The target is a lipocalin-like domain-containing protein from Rhodonellum, and the sequence used here may be one domain of it.

Target sequence: MGMMGLVSSCKDDVEKPKPTLKEEAMEKLTNTTWKLDRVTVDGVNQTAVYSDLTLSFTSTAYNSTNGGVVWPASGTWAFTNEQATVIKRNDGVDVTIQELTAQTLRLAMPWETNTLKPGRVESLAGQHVFTFVK

The site is a short helix, Thr47 to Tyr50, framed by loops. Asn45, Gln46, Ser51 and Asp52 flank the helix, Asn66 to Val69 form a glycine-containing loop, and Leu116 to Leu124 form a longer one. The surface is mixed: Ala48, Val49, Leu116, Val121 and Leu124 offer nonpolar contact, while Asp52 offers a negative charge.

The binder is a minibinder of 93 residues with three helices.

Starting binder sequence: NEPITPEEREIEREELREILRNPPEWISRMMNALERKRRRAEETGSEEAIKEYEKHAEESAEILEQFMEDVEEVLRARRRERRREERRKQQQQ

Backbone model:
């Protein structure tokens, strides 16, 4: 590298390829634990129902705490599109990424499994929107 | 439409007691979280912990009110179905 003097450092570098949308989303989505900030169901605040909910992702799996039946403790997932705006959980649920930044994750999902067992009200049904922060 | 009968009222009271004896898991989880926040506020005395508890308590109360309204609607729906079934049985005699 003695030939790397001032003139040898002239810029001829090819620009690095831009990350794909999936690669960018994957980097932001993983390597952190997402903590619930708020959740609405059909626009009504239900944050207390999911108090202390956390969600984390690896490239193939997710883990949650305090997600009840709506967010199982663990499972697998994959992007369904090249835009990285919808993920599918292994249980078949599609989850829309409404926002994903270094600081905020917003997930929207319908929840239609609202079976009332005799004598029991099981779950909240409706359009869930979860907002998480780091 | 028809007024609730004394027999229907007793059925619905027993159904309500069972629901409240065995609440949905998410209600139990919410109430456990509320108790944890209450204890933290009491133990620390911090203004932030107290505000967090009070906010969670207010939200929980609103959610429980909505839950009870949903339970009442479930009981009304069951009453309507019982009445429909009774009419069908009478028509088949």
């Amino acid at each position: 590298m003695g030939m790397m003097g001032l003139v040898s450092s002239c810029k001829d570098d090819v620009e690095k390829p831009k990350p794909t949308l999936k690669e960018e989303a994957m980097e932001k989505l993983t390597n952190t634990t997402w903590k619930l900030d708020r959740v609405t169901v059909d626009g009504v605040n239900q944050t207390a129902v999911y108090s202390d909910l956390t969600l984390s992702f690896t490239s193939t799996a997710y883990n949650s705490t305090n997600g009840g039946v709506v967010w199982p403790a663990s499972g697998t997932w994959a992007f369904t599109n090249e835009q990285a705006t919808v993920i599918k959980r292994n249980d078949g649920v599609d989850v829309t990424i409404q926002e994903l930044t270094a600081q905020t994750l917003r997930l929207a999902m319908p929840w239609e499994t609202n079976t009332l067992k005799p004598g029991r009200v099981e779950s909240l049904a409706g359009q869930h929107v979860f907002t998480f922060v780091k | 439409n028809e007024p609730i009968t004394p027999e229907e009222r007793e059925i619905e009271r027993e159904e309500l007691r069972e629901i409240l004896r065995n609440p949905p898991e998410w209600i139990s989880r919410m109430m456990n979280a509320l108790e944890r926040k209450r204890r933290r506020a009491e133990e620390t005395g911090s203004e932030e912990a107290i505000k967090e508890y009070e906010k969670h308590a207010e939200e929980s109360a609103e959610i429980l009110e909505q839950f009870m309204e949903d339970v009442e609607e479930v009981l009304r729906a069951r009453r309507r179905e019982r009445r429909r079934e009774e009419r069908r049985k009478q028509q088949q005699q």

Both the structures and the binding outcomes described here come from computation on modeled complexes of target and binder; none is a laboratory measurement.

In the starting design, helix 2 of the binder carries much of the interface. Trp26 packs against target Val49, Ser123 and Leu124, and Met30 against Ala48 and Val49. Arg29 hydrogen-bonds through its side chain to the backbone of Val49 and Asn66, and also packs on Asn66. Arg36 and Lys37 both form salt bridges with Asp52. The loop residue Pro24 rests on Val121. From helix 3, His56 packs on Ala48, Glu59 hydrogen-bonds to Asn45, Ile63 packs on Gln46 and Val49, and Val74 packs on Leu116. This design is the first incumbent, and each variant below is compared with the incumbent of its moment.

The first variant combines E59H and I63S, both on helix 3 of the binder. The E59H, I63S variant is predicted to lose a great deal of affinity, and the incumbent stays. Before the change, Glu59 hydrogen-bonds to target Asn45 and Ile63 packs on Gln46 and Val49. Afterwards the model gives no reliable placement for either new residue. Serine is smaller and more polar than isoleucine, which probably costs nonpolar contact, but the pair does not show how much each mutation contributes.

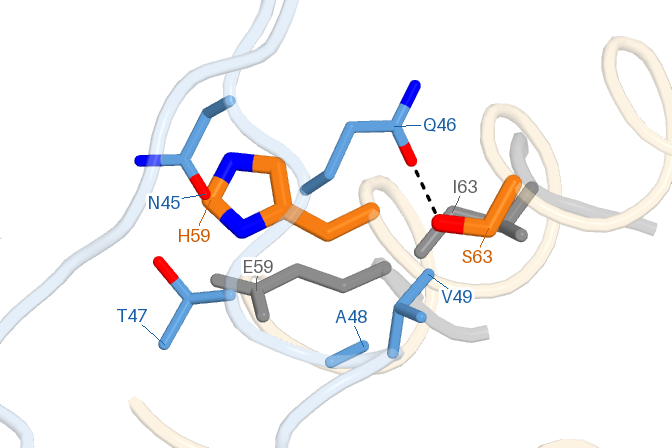
E59H and I63S on the binder, shown with target residues Asn45, Gln46, Thr47, Ala48 and Val49; the old side chains are gray, the new ones orange and the target's residues blue. Each close-up shows one of several predicted models, with close polar atoms joined by dashes; the text goes by what most predictions agree on, which may be fewer bonds.

Next come E25D and K37Y, both on helix 2. Binding to the target is what is examined for this variant, and the predicted result is a large loss relative to the incumbent, which is retained. Glu25 only grazes target Gly68, whereas Lys37 holds a salt bridge with Asp52. Neither replacement is placed with confidence. Tyrosine carries no positive charge to pair with Asp52, a likely contributor, though the shortened acid at position 25 changes at the same time.

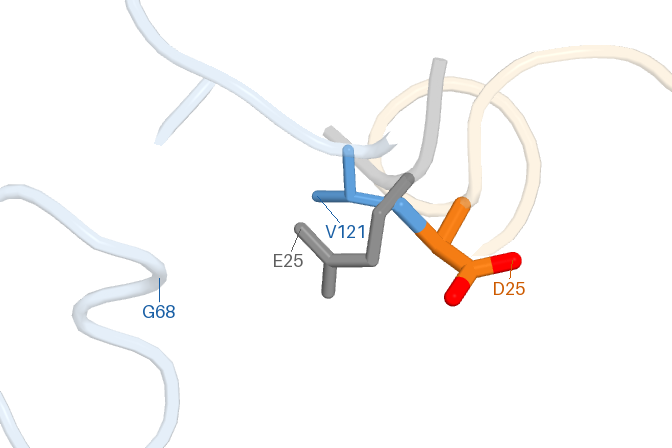
E25D on the binder, shown with target residues Gly68 and Val121.

R78V changes a single residue toward the far end of helix 3. R78V in the binder, when compared with the incumbent, produces weaker predicted binding, and the incumbent is unchanged. Arg78 makes only marginal contact with target Lys117, and Val78 has no dependable position in the model. Since the original contact is so slight, and lies beside a residue of like charge, the contacts do not explain the loss.

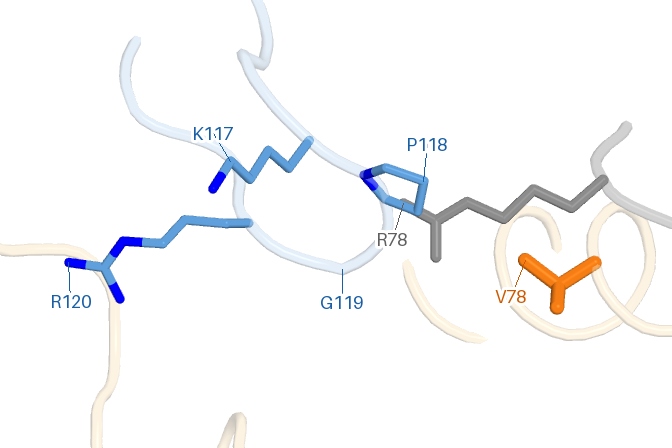
R78V on the binder, shown with target residues Lys117, Pro118, Gly119 and Arg120.

K37F places an aromatic ring at position 37 with no accompanying mutation. In the event of K37F, affinity for the target will probably decrease, and by a wide margin; the incumbent stands. Lys37 forms a salt bridge with target Asp52 from helix 2, while the model cannot settle where Phe37 goes. The likeliest reason is charge: phenylalanine is nonpolar and cannot replace the attraction between lysine and aspartate.

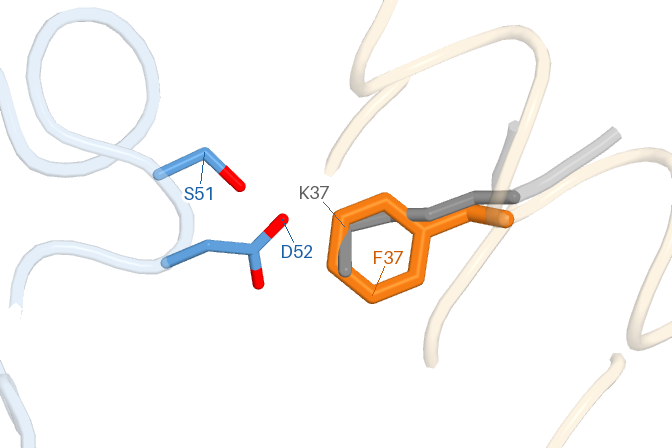
K37F on the binder, with the variant laid onto the earlier design's pose, shown with target residues Ser51 and Asp52.

I19M exchanges one nonpolar side chain for another on helix 1. The model says I19M leaves the interface with the target intact, with a predicted affinity about equal to the incumbent's, so the mutation is not carried forward. Ile19 has no steady contact with the target; Met19 lightly touches Gly119 and Val121. Elsewhere, binder Glu52 comes near target Asp52, which has the same charge, and Arg29 no longer packs on Asn66. The new touch is slight, so little change in binding is unsurprising.

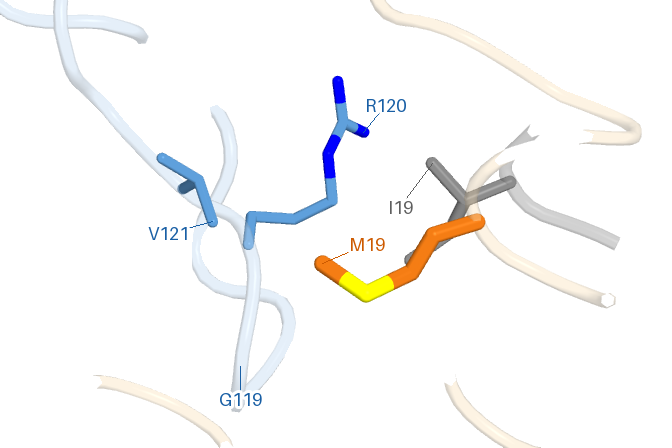
I19M on the binder, shown with target residues Gly119, Arg120 and Val121.

The next variant joins E25K on helix 2 to E59D on helix 3. Its affinity for the target is estimated to be lower than that of the incumbent, which remains in place. Glu25 has a light contact with target Gly68, and Glu59 a hydrogen bond to Asn45; the modelled positions of Lys25 and Asp59 are both uncertain. Aspartate keeps the acid but on a shorter side chain, so reach may matter at position 59. The reversed charge at position 25 could matter as well, and the two effects cannot be separated.

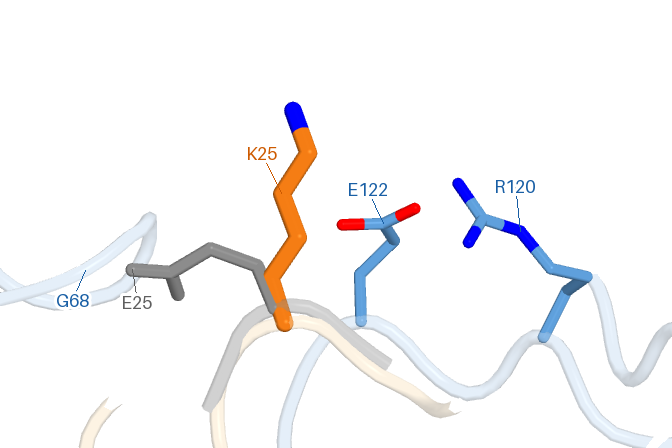
E25K on the binder, shown with target residues Gly68, Arg120 and Glu122.

R29Q and M30V alter two neighbors on helix 2. The R29Q, M30V variant is predicted to keep its affinity, and the incumbent is retained. Gln29 still hydrogen-bonds to the backbone of target Val49 and now packs on Val49 and Gly68, but the arginine's contacts with Asn66 are gone. Val30 keeps the packing on Val49 and gives up that on Ala48. Arg36 and Lys37 gain hydrogen bonds to Ser51, the former to its backbone, while Glu59 loses its bond to Asn45 and Glu52 sits near the like-charged Asp52. These gains and losses plausibly offset one another.

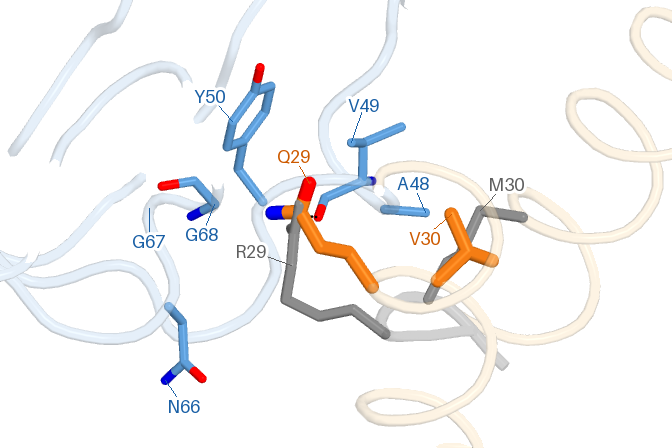
R29Q and M30V on the binder, shown with target residues Ala48, Val49, Tyr50, Asn66, Gly67 and Gly68.

W26H on helix 2 is paired with H56V on helix 3. Binding to the target is again what is examined, and the predicted result is a plain gain over the incumbent; this variant becomes the new incumbent. Trp26 packs on target Val49, Ser123 and Leu124; His26 keeps Val49 and Leu124 and adds Thr115. At position 56, histidine's packing on Ala48 gives way to a faint contact with Ala48 and Ser51. Arg29 now packs on Gly68 instead of Asn66, and the side chain of Glu59 bonds to the backbone of Ala48 instead of to Asn45. Histidine is smaller than tryptophan yet still aromatic, which may suit this mixed patch, but the gain belongs to the pair.

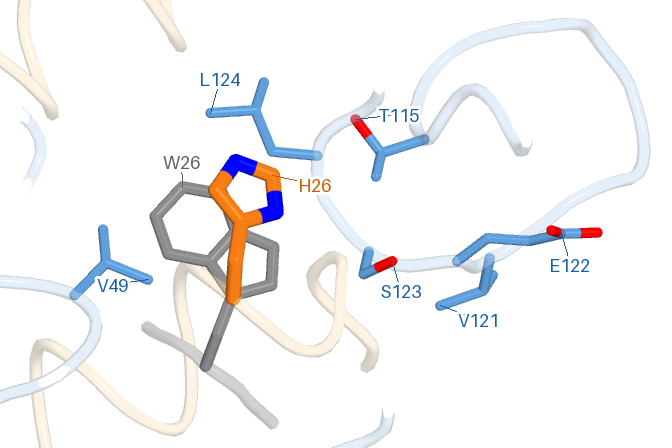
W26H on the binder, shown with target residues Val49, Thr115, Val121, Glu122, Ser123 and Leu124.

I63A trims a helix 3 side chain on its own. I63A in the binder, when compared with the incumbent, produces much weaker predicted binding, so isoleucine stays. Ile63 packs on target Gln46 and Val49, and Ala63 has no trustworthy placement. Alanine is nonpolar too, but far smaller, so the loss probably reflects missing bulk.

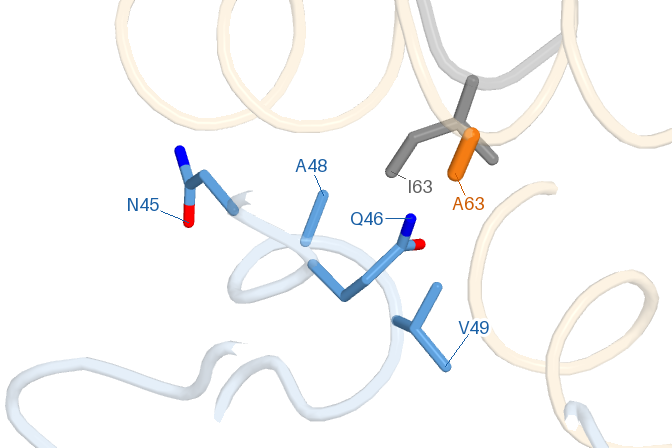
I63A on the binder, with the variant laid onto the earlier design's pose, shown with target residues Asn45, Gln46, Ala48 and Val49.

S60L enlarges a small residue on helix 3. In the event of S60L, affinity for the target will probably fall sharply, and the incumbent is kept. Ser60 lies just within touch of target Ala48, and the model is unsure where Leu60 would sit. Leucine is considerably larger than serine, so crowding beside Ala48 is a reasonable inference.

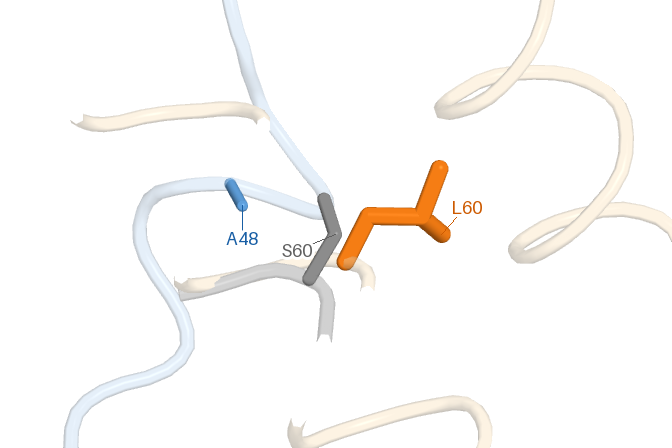
S60L on the binder, with the variant laid onto the earlier design's pose, shown with target residue Ala48.

R29M replaces a charged side chain on helix 2 with a nonpolar one. The model says R29M strengthens the interface with the target, and the predicted gain is large; this variant becomes the incumbent, with His26 and Val56 retained. Arg29 hydrogen-bonds to the backbone of target Val49 and packs on Val49, Tyr50 and Gly68. Met29 gives up the hydrogen bond but keeps all three packing contacts, while neighboring Met30 loses its contact with Ala48. A flexible, uncharged side chain probably suits this largely nonpolar packing better than a charged one.

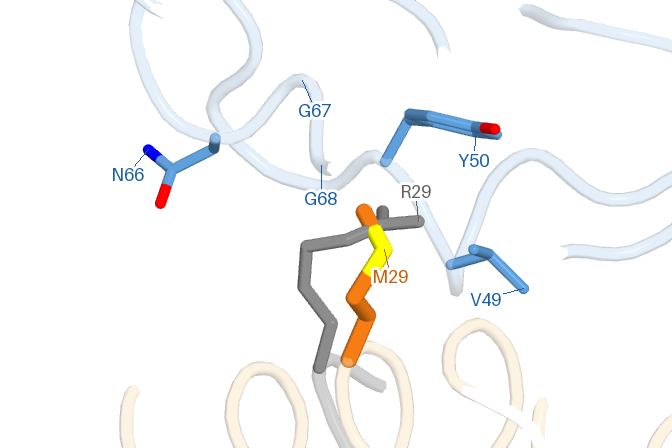
R29M on the binder, shown with target residues Val49, Tyr50, Asn66, Gly67 and Gly68.

E59L and I63V come together on helix 3. This variant's affinity for the target is estimated to be far lower than that of the incumbent, which stays. Glu59 hydrogen-bonds to the backbone of target Ala48, and Ile63 packs on Gln46. In the variant the binder's pose shifts, and neither Leu59 nor Val63 holds a steady contact with the target. Leucine cannot make the hydrogen bond of glutamate, which may contribute, but valine's smaller size may too.

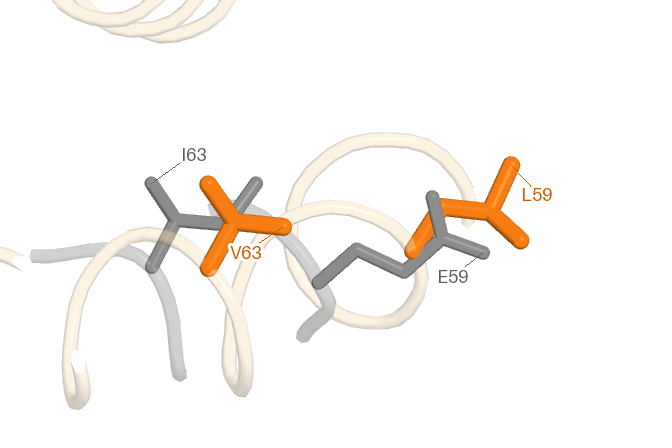
E59L and I63V, with the old binder laid onto the new pose; no target residue is close enough to be drawn.

E12D on helix 1 accompanies S60A on helix 3. The E12D, S60A variant is predicted to keep its affinity, and the incumbent is not replaced. Residue 12 has no steady contact with the target before or after. Ala60 keeps the same light touch on target Ala48 that Ser60 has, and Met30 regains packing on Ala48. Alanine is about as small as serine, so it probably fits the same space.

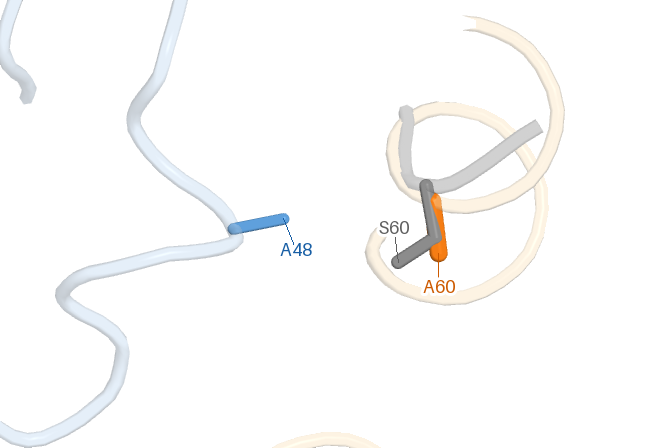
S60A on the binder, shown with target residue Ala48.

R13M on helix 1 is combined with M30L on helix 2. Binding to the target is examined once more, and the predicted result is parity with the incumbent, which is kept. Residue 13 stays clear of steady target contact in both forms. Met30 packs on target Val49, while Leu30 packs on both Ala48 and Val49; in exchange, Val74 loses its packing on Leu116. Leucine and methionine are both sizable and nonpolar, so a similar result is plausible.

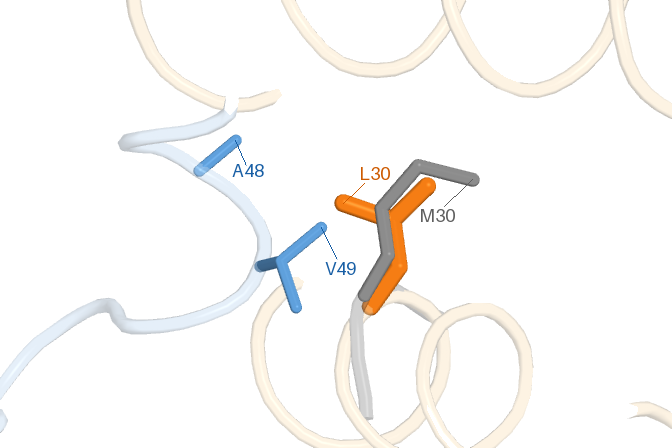
M30L on the binder, shown with target residues Ala48 and Val49.

R13M is then modeled alone. R13M in the binder, when compared with the incumbent, produces equivalent predicted binding, and arginine is retained. Neither Arg13 nor Met13 makes steady contact with the target. That absence probably explains why so marked a change in charge and polarity has so little effect.

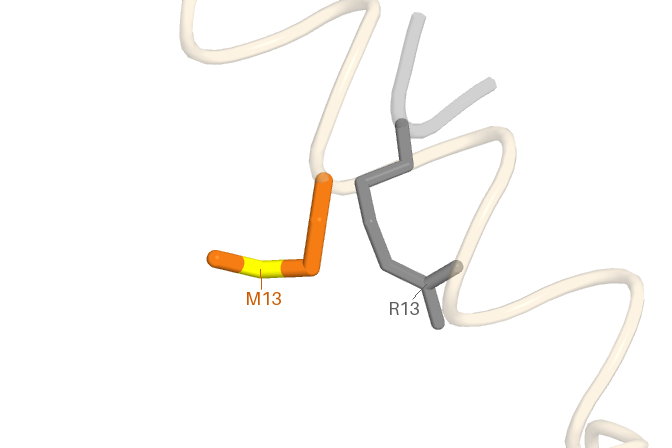
R13M on the binder; no target residue is close enough to be drawn.

E25L on helix 2 is joined by S60W on helix 3. In the event of both mutations, affinity for the target will probably decrease greatly, and the incumbent holds. In the incumbent, Glu25 packs on target Gly68 and Val69, its side chain hydrogen-bonds to the backbone of Val69, and its own backbone bonds to that of Glu122. Ser60 merely brushes Ala48. Neither Leu25 nor Trp60 is confidently placed. Leucine cannot supply the side-chain hydrogen bond, and tryptophan is very large for position 60; either could contribute.

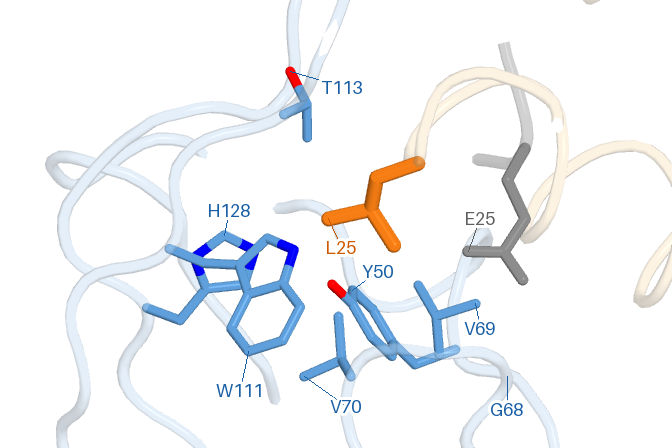
E25L on the binder, shown with target residues Tyr50, Gly68, Val69, Val70, Trp111, Thr113 and His128.

H26L and K37Q both fall on helix 2. The model says this pair greatly weakens the interface with the target, and the incumbent remains. His26 packs on target Val49 and Leu124, and Lys37 forms a salt bridge with Asp52; the model commits to no position for Leu26 or Gln37. Glutamine is polar but uncharged, so it cannot preserve the salt bridge. Leucine also removes the aromatic ring at position 26, and the pair leaves the two losses entangled.

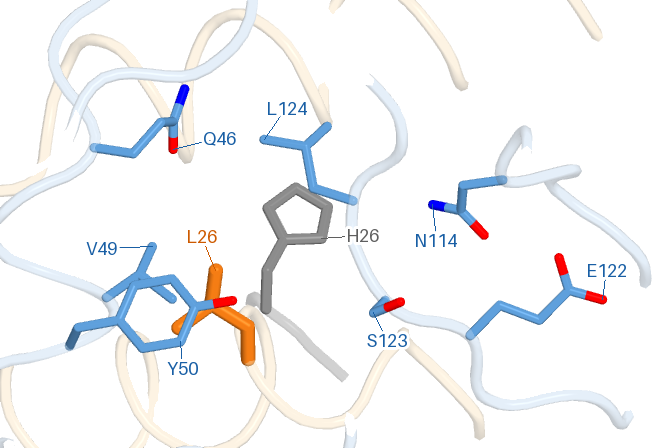
H26L on the binder, with the variant laid onto the earlier design's pose, shown with target residues Gln46, Val49, Tyr50, Asn114, Glu122, Ser123 and Leu124.

M30L now stands by itself. The variant's affinity for the target is estimated to be close to that of the incumbent, which is retained. Leu30 again packs on target Ala48 and Val49, where Met30 packs on Val49 alone. Arg36 gains packing on Asp52, and Val74 loses its contact with Leu116. The similar size and polarity of the two side chains probably account for the small effect.

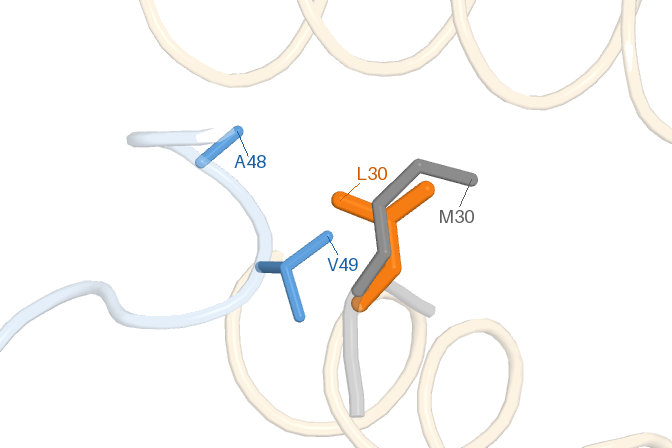
M30L on the binder, shown with target residues Ala48 and Val49.

K51R swaps one positive side chain for another on helix 3. The K51R variant is predicted to keep its affinity, and the incumbent is unchanged. Neither Lys51 nor Arg51 makes steady contact with the target, and the charge is preserved, so a neutral result is plausible.

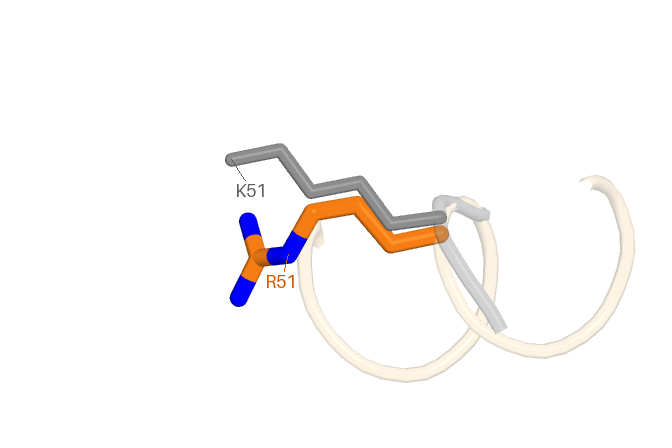
K51R on the binder; no target residue is close enough to be drawn.

The overall best is therefore the R29M variant, which carries W26H, H56V and R29M relative to the starting design. Its predicted affinity is far higher than the start's, and its modelled interface is confident.

Final binder sequence: NEPITPEEREIEREELREILRNPPEHISMMMNALERKRRRAEETGSEEAIKEYEKVAEESAEILEQFMEDVEEVLRARRRERRREERRKQQQQ

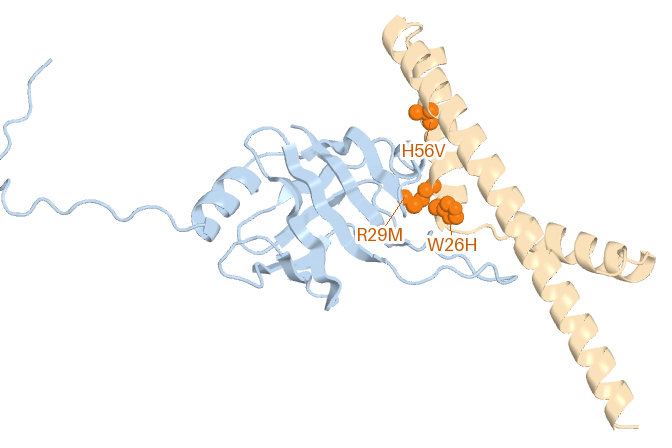
The whole final complex, with the target in pale blue, the binder in pale orange and the side chains that differ from the start as orange spheres.

For this target, the predictions favor a binder whose second helix presents a nonpolar face to Val49 and a positive charge to Asp52. Position 29 is the clearest case: methionine, packing on Val49, Tyr50 and Gly68, is strongly preferred to arginine. Position 30 also wants a nonpolar side chain but is tolerant, with leucine matching methionine. Position 37 calls for lysine; phenylalanine alone is costly, and tyrosine and glutamine appear only in losing pairs. Arg36 also pairs with Asp52, but no mutation tests it. Histidine at position 26 is favored within its pair with Val56, though its separate share is unknown.

On helix 3, position 63 needs the bulk of isoleucine against Gln46: alanine alone is a large loss, and the pairs containing serine or valine point the same way. Position 60 should stay small, since leucine is strongly disfavored while alanine is tolerated alongside E12D. Glutamate appears to suit positions 25 and 59, where it can hydrogen-bond to the backbone of Val69 and Ala48 respectively, but every replacement there comes with a second mutation, so that advice is tentative. Arg78 is worth keeping, although its contacts do not show why. Positions 13 and 51 leave room for change, at least for the mutations modeled here. The main things to avoid are losing the positive charge facing Asp52, shaving down Ile63 and crowding the small space beside Ala48.